The starting design was a nanobody that sat against a largely helical surface of an HTH gntR-type domain-containing protein.

Target sequence: MPWSPTLTFMELDRTRPLWRQIAAEIIRRIKDGTYPPGSRVPSTLEIAHEFGVVNATAAKAMRHVREQGWTRGEVGLGTFVADPLPPSPAPPKPSA

Starting nanobody: QVQLQESGGGLVQAGGSLRLSCAASGGVSSIDEMAWFRQAPGKAREFAAGILISTGRTDYEDSVKGRFTISRDNAKNTMYLQMNSLKPEDTAVYYCAANLKGSVYSDDSEDDYDYWGKGTQVTVSS

Modelled complex:
Amino acid sequence: MPWSPTLTFMELDRTRPLWRQIAAEIIRRIKDGTYPPGSRVPSTLEIAHEFGVVNATAAKAMRHVREQGWTRGEVGLGTFVADPLPPSPAPPKPSA
Amino acid sequence: QVQLQESGGGLVQAGGSLRLSCAASGGVSSIDEMAWFRQAPGKAREFAAGILISTGRTDYEDSVKGRFTISRDNAKNTMYLQMNSLKPEDTAVYYCAANLKGSVYSDDSEDDYDYWGKGTQVTVSS
């Protein structure tokens, strides 16, 4: 990939919630092995920079991915792909 | 060190409009993004709108999208929040926040921002 200003080919649909699209892309990368089980996923800052979004949007996406069981946090070490992967998507969480 | 000062809050009738301002001073060249958060009485502080300084891209919380518009005047280092069609549910203290380039944040804390203003009260009466 060139080190030019465009680092990702994914274009977000700005008429839909951005955090949901980012979360879906992270989950897709986990499912297709781009992020193998037990491996480190990019930080919220790295995700925000990759997708061109503010920190709050990236953090919400990362939280959703973790709440769905695809990742786990390790204090001081970062966020890692769950091992083993969940067998199916968790039911939608109740509104808080 | 960055300092943020909000202004423009006040009392407004439902359906009305307000414009909030957030003036940044100090090390403003280090700011990577600015955001508005709000905290209603007895509620957690929540993200409302944000803007990336380098690209001008904006993000909105779903409940304000289409009613609120964030913008920035780069020459004055001032961010604005135009709030239209205000509802009593918008009653809150509104905070300006900023993140610096290269800062490291918690992976799932939406309000992990480097600098915060003191807040400005917005009250929307029925």

All structures and binding changes described here were computational predictions, not experimental observations. Residues are numbered sequentially along each chain, not by an antibody scheme.

The site centred on the target's Gly52 to Val54 loop and the helix beginning at Asn55. The binder's Glu33 (CDR1), Phe47 (framework) and Leu52 (CDR2) gathered around target Val54. CDR3 lay along the helix, where its Asp108 and Glu110 formed salt bridges with target Arg66 and Arg63, respectively. Each variant was made from the template, meaning the best design up to that point.

## Variant 1: position 52

Replacing leucine 52 with tyrosine made the modelled interface deteriorate sharply. The CDR2 leucine had rested against target Gly52, Val53 and Val54, whereas the variant had no reliable binding position. The larger phenolic ring may not have fitted against this loop.

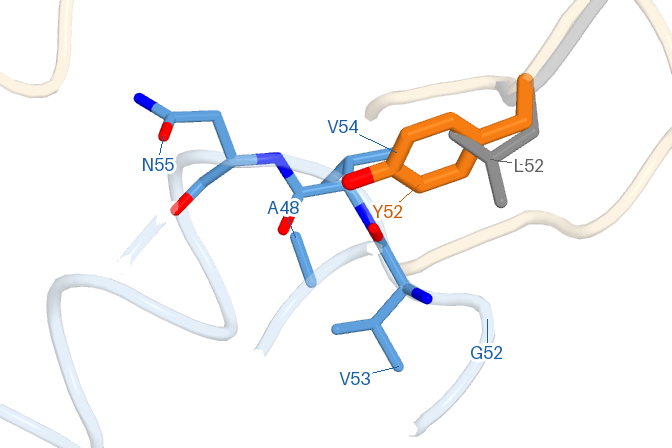
Leucine 52 to tyrosine, overlaid on the template's pose, with the old side chain gray, the new one orange, and target Ala48 and Gly52 to Asn55 blue. Dashes in these pictures mark polar contacts in a single prediction; only those that persist from model to model count as bonds in the text.

## Variant 2: position 59

With aspartate 59 to valine, in CDR2, the modelled interface deteriorated severely. The aspartate had hydrogen-bonded to target Thr57, which a valine side chain cannot do. That loss may explain why the nanobody could no longer be placed with confidence.

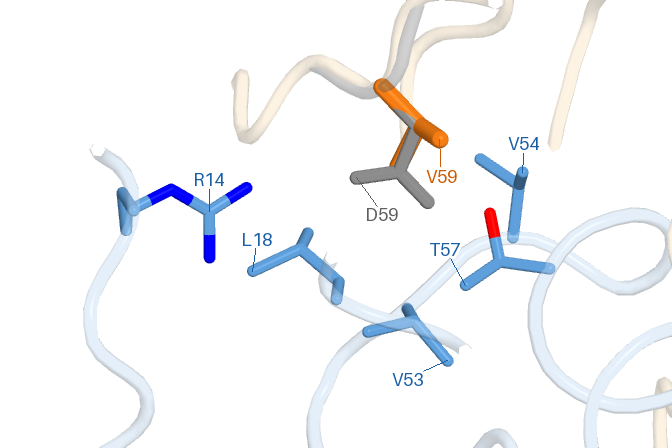
Aspartate 59 to valine, overlaid on the template's pose near target Arg14, Leu18 and Thr57.

## Variant 3: position 59

Aspartate 59 to asparagine also caused a large deterioration of the modelled interface, leaving the pose uncertain. Asparagine has a similar size and could in principle still bond to target Thr57. The result suggested that the charged carboxylate itself mattered, perhaps because target Arg14 lay nearby.

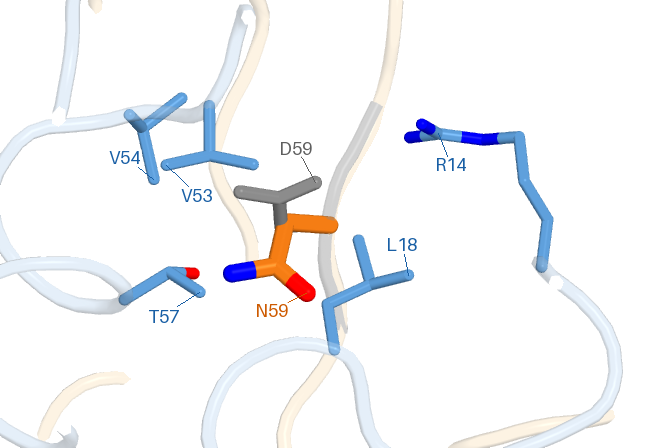
Aspartate 59 to asparagine, overlaid on the template's pose near target Arg14, Leu18 and Thr57.

## Variant 4: positions 59, 105 and 108

Aspartate 59 to histidine, tyrosine 105 to arginine and aspartate 108 to asparagine came together, and the modelled interface deteriorated greatly. They removed the carboxylates that had engaged target Thr57 and Arg66, along with a CDR3 ring that had grazed target Leu45. No dependable pose emerged. Position 59 was already known to be sensitive, but its share could not be separated from the others.

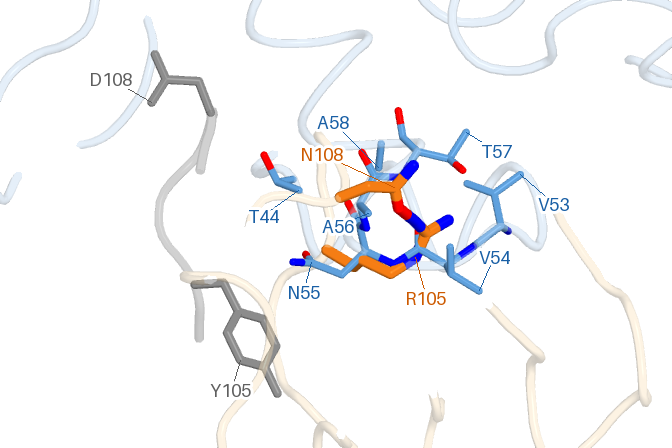
Aspartate 108 to asparagine and tyrosine 105 to arginine, overlaid on the template's pose with target Thr44 and Val53 to Ala58.

## Variant 5: positions 106, 110 and 113

Serine 106 to alanine, glutamate 110 to tyrosine and tyrosine 113 to proline, all in CDR3, brought a steep deterioration of the modelled interface. Ser106 had lacked a steady partner, but Glu110 had paired with target Arg63, and Tyr113 had leaned on target Asn55 while hydrogen-bonding to the backbone of Ala56. Disturbing both holds on the helix plausibly accounted for the absence of a convincing pose.

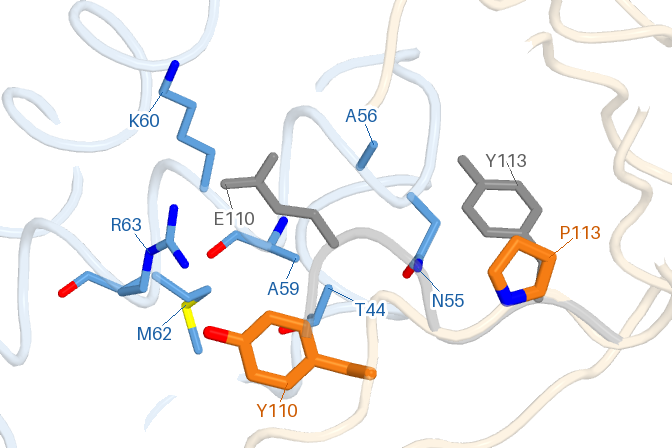
Glutamate 110 to tyrosine and tyrosine 113 to proline, overlaid on the template's pose near target Asn55, Ala56, Lys60 and Arg63.

## Variant 6: position 110

On changing glutamate 110 to asparagine alone, the modelled interface deteriorated. Besides its salt bridge, glutamate had packed against target Ala56, Ala59 and Lys60; the shorter amide kept no consistent contact, probably for lack of reach. The binder's backbone hydrogen bonds from Thr58 to target Arg14 and from Asp107 to target Thr44 also disappeared, although binder Arg57 gained a bond to the backbone of target Gly52.

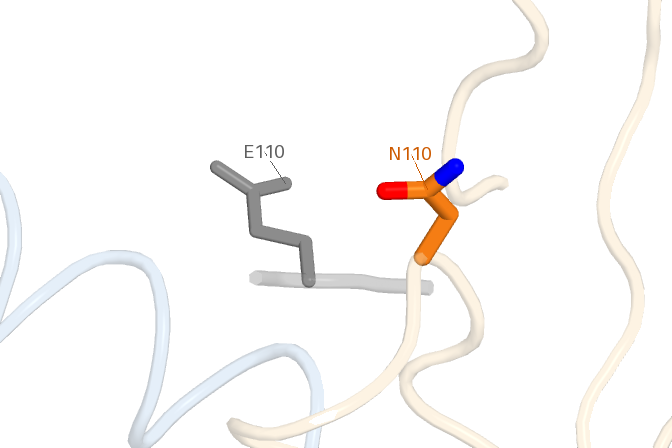
Glutamate 110 to asparagine, with the template laid onto the variant's pose and no target residue close enough to draw.

## Variant 7: positions 57, 106 and 107

Combining arginine 57 to lysine, serine 106 to glycine and aspartate 107 to serine made the modelled interface deteriorate markedly, with no trustworthy pose. Lysine preserved the CDR2 positive charge that had sat near target Arg14. In CDR3, glycine and serine may have loosened the stretch whose backbone had bonded to target Thr44, though none of these replacements was tested alone.

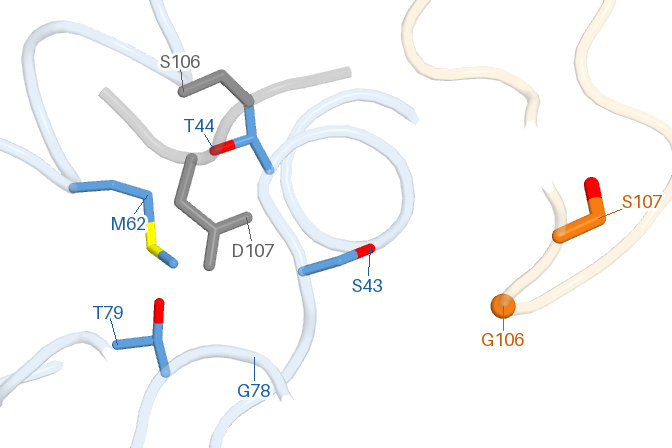
Aspartate 107 to serine and serine 106 to glycine, overlaid on the template's pose near target Ser43, Thr44 and Met62.

## Variant 8: position 110

Glutamate 110 to isoleucine left the modelled interface essentially unchanged, and the starting design remained the template. Isoleucine gave up the salt bridge but lay against target Ala56, Ala59, Lys60 and Arg63. Set beside asparagine, this suggested that nonpolar contact with the alanines and the carbon stems of the basic residues could stand in for the charge pair.

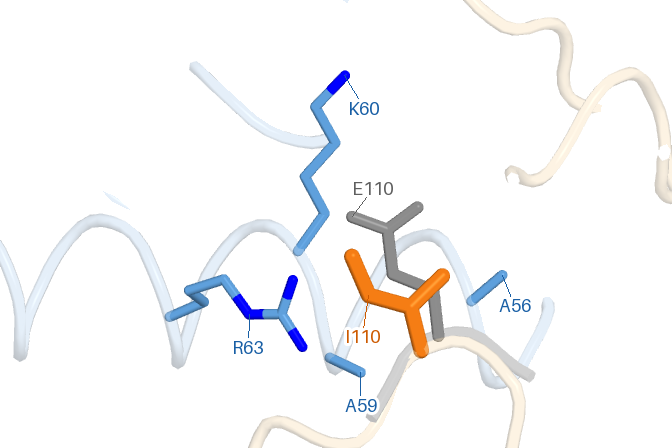
Glutamate 110 to isoleucine, beside target Ala56, Ala59, Lys60 and Arg63.

## Variant 9: position 32

With aspartate 32 to tryptophan, in CDR1, the modelled interface improved, and this variant became the template. The aspartate had only brushed target His49, whereas the indole packed against it, probably because a broad ring offers histidine more surface. Elsewhere, binder Asp59 settled against target Val53 and binder Tyr105 against target Leu45.

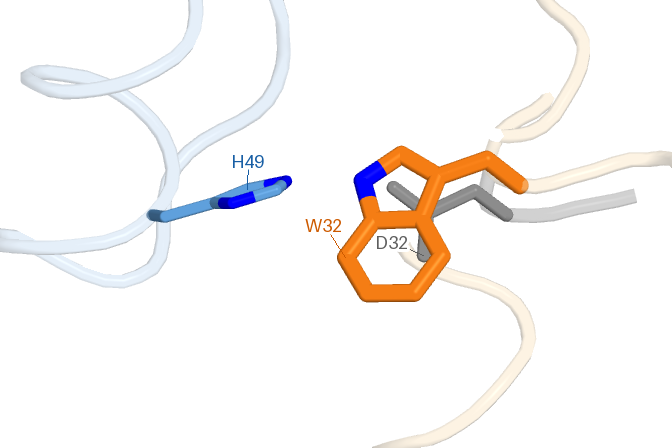
Aspartate 32 to tryptophan, beside target His49.

## Variant 10: position 58

Threonine 58 to alanine made no appreciable difference to the modelled interface and was not kept. This CDR2 residue hydrogen-bonded to target Arg14 through its backbone both before and after, so the side chain appeared to contribute little.

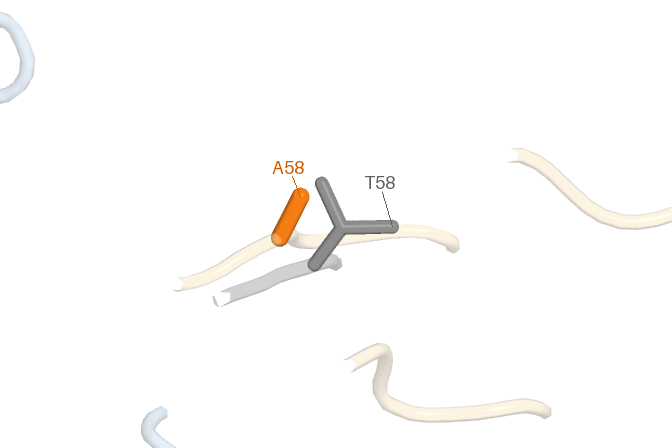
Threonine 58 to alanine, with no target residue close enough to draw.

## Variant 11: position 99

After asparagine 99 to leucine, in CDR3, the modelled interface deteriorated. Leucine pressed against target Asn55, which the asparagine had scarcely reached. However, binder Glu33 lost its own packing on Asn55, and binder Glu61 lost a salt bridge with target Lys60. The nonpolar side chain may have displaced a better partner for this polar residue.

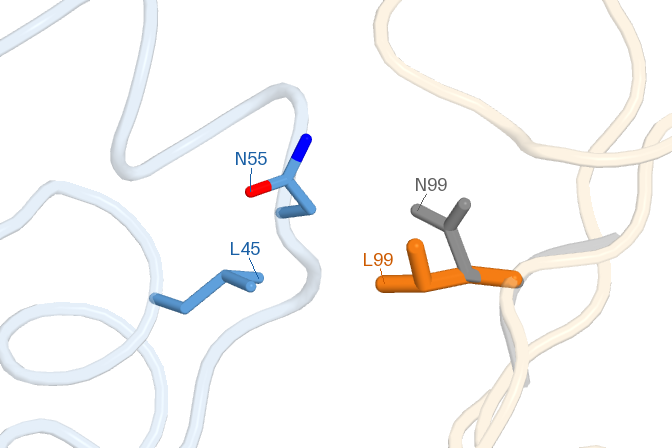
Asparagine 99 to leucine, beside target Leu45 and Asn55.

## Variant 12: position 110

Glutamate 110 to proline led the modelled interface to deteriorate. Proline touched target Ala59 and made a backbone hydrogen bond to Asn55, but gave up the Arg63 salt bridge and the packing on Ala56 and Lys60. Binder Asp107 also lost contacts with target Thr44 and Met62, as did binder Asp108 with Arg63, suggesting that the rigid ring had reshaped CDR3.

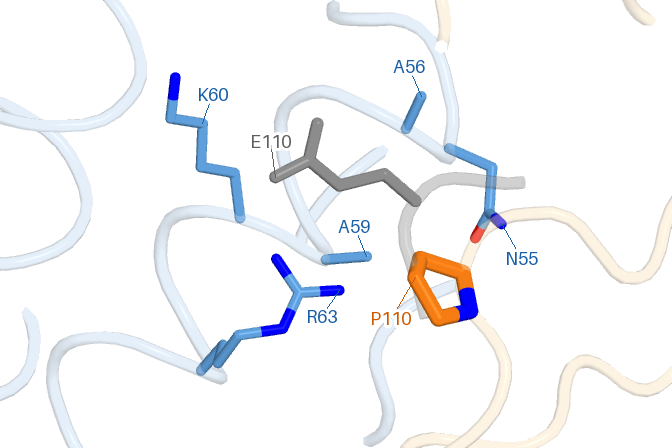
Glutamate 110 to proline, beside target Asn55, Ala56, Ala59, Lys60 and Arg63.

## Variant 13: positions 33, 57 and 101

Glutamate 33 to aspartate, arginine 57 to serine and lysine 101 to isoleucine together improved the modelled interface, and all joined Trp32 in the template. Asp33 still packed on target Val54 and bonded to the backbone of Asn55. Ser57 removed a positive charge near target Arg14, while Ile101 in CDR3 lightly touched target Leu45 and His49, where lysine had made no lasting contact.

The pose shifted. Binder Trp32 gained a hydrogen bond to the backbone of target Val53, and binder Asn99 packed on target Asn55. Binder Asp59 lost its salt bridge with target Arg14 and its contacts with Val53 and Val54. Relief of charge repulsion may have helped, but no single replacement could be credited.

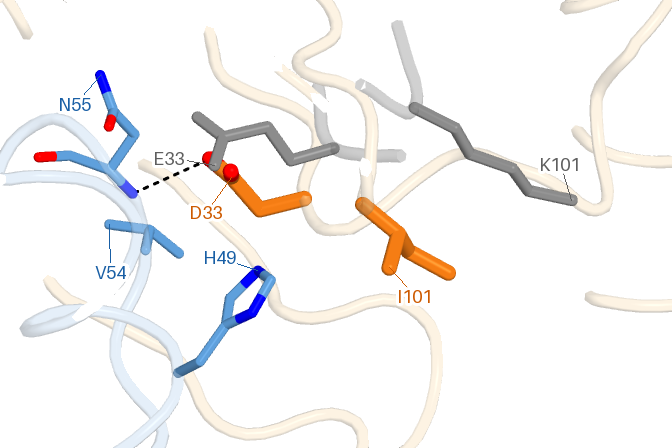
Glutamate 33 to aspartate and lysine 101 to isoleucine, beside target His49, Val54 and Asn55.

## Variant 14: positions 33, 51 and 112

When aspartate 33 to serine accompanied isoleucine 51 to valine and aspartate 112 to valine, the modelled interface deteriorated drastically, and the pose became indeterminate. Asp33 and the CDR3 backbone at Asp112 had both bonded to target Asn55, while Ile51 in CDR2 had only skimmed target Val54. Disruption around Asn55 was a plausible cause.

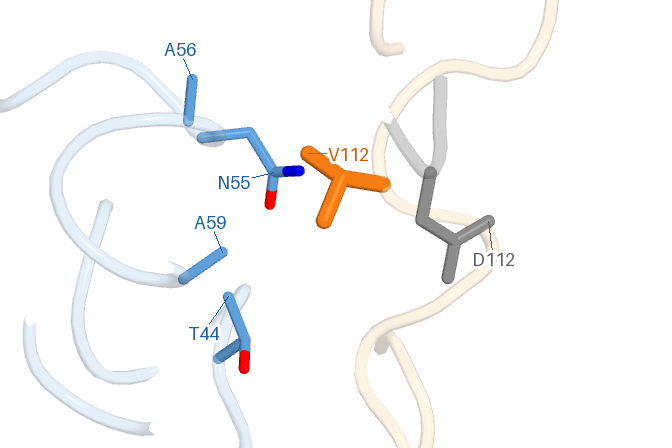
Aspartate 112 to valine, overlaid on the template's pose near target Thr44, Asn55, Ala56 and Ala59.

## Variant 15: positions 33, 99 and 107

Aspartate 33 to leucine, asparagine 99 to leucine and aspartate 107 to threonine produced a major deterioration of the modelled interface, with no credible placement. In the template, Asp107 had only grazed target Thr44, but the other two had been polar partners of target Asn55. Surrounding that residue with hydrocarbon was probably unfavorable, consistent with the earlier result for Leu99 alone.

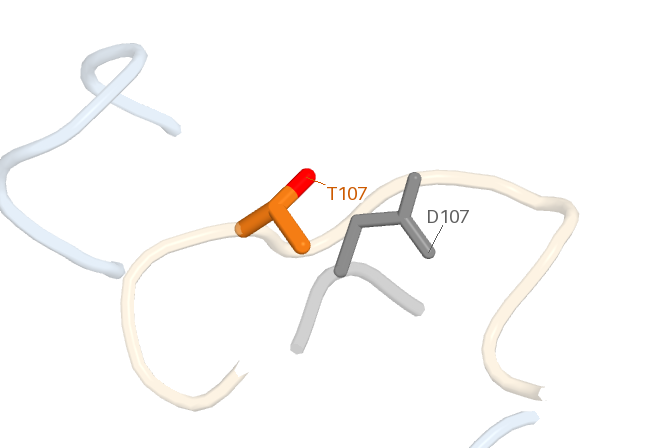
Aspartate 107 to threonine, with no target residue close enough to draw.

## Variant 16: position 102

Glycine 102 to aspartate, in CDR3, improved the modelled interface and was carried forward. Both residues made only glancing contact with target Leu45, so the contacts did not explain the gain. Replacing a flexible glycine may have steadied the loop.

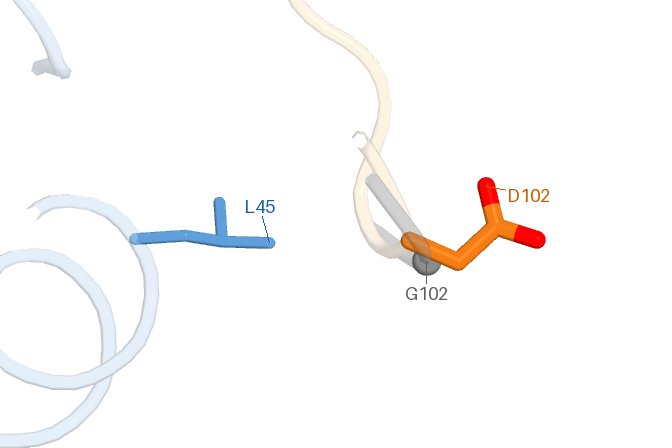
Glycine 102 to aspartate, beside target Leu45.

## The resulting design

Variant 16 was the best overall, with a confidently modelled interface that had improved greatly over the start. It carried Trp32, Asp33, Ser57, Ile101 and Asp102.

Final nanobody: QVQLQESGGGLVQAGGSLRLSCAASGGVSSIWDMAWFRQAPGKAREFAAGILISTGSTDYEDSVKGRFTISRDNAKNTMYLQMNSLKPEDTAVYYCAANLIDSVYSDDSEDDYDYWGKGTQVTVSS

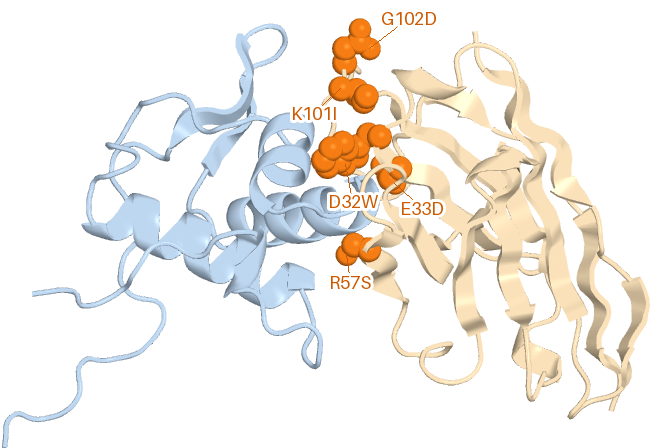
The whole final complex, with the target pale blue, the binder pale orange and the side chains that differ from the start as orange spheres.

Around the target's loop, the predictions favored nonpolar packing by binder Leu52 and Phe47 on Val54, with a large aromatic at binder position 32 against target Ala48 and His49. At the start of the following helix they favored hydrogen bonding: binder Asp33, Asn99 and the Asp112 backbone with target Asn55, binder Tyr113 with target Ala56, and binder Asp59 with target Thr57. Farther along, the best model kept Asp108 opposite target Arg66, while position 110 appeared to need a side chain that covered the helix face, as glutamate and isoleucine did. Aspartate was preferred over glycine at 102, and Ser57 and Ile101 were favored as a set with Asp33.

The predictions disfavored tyrosine at binder position 52, loss of the carboxylate at 59, leucine at 99, and asparagine or proline at 110. Less certainly, because the replacements came in groups, they also argued against giving up the acidic side chains at 33 and 108 or the tyrosine at 113.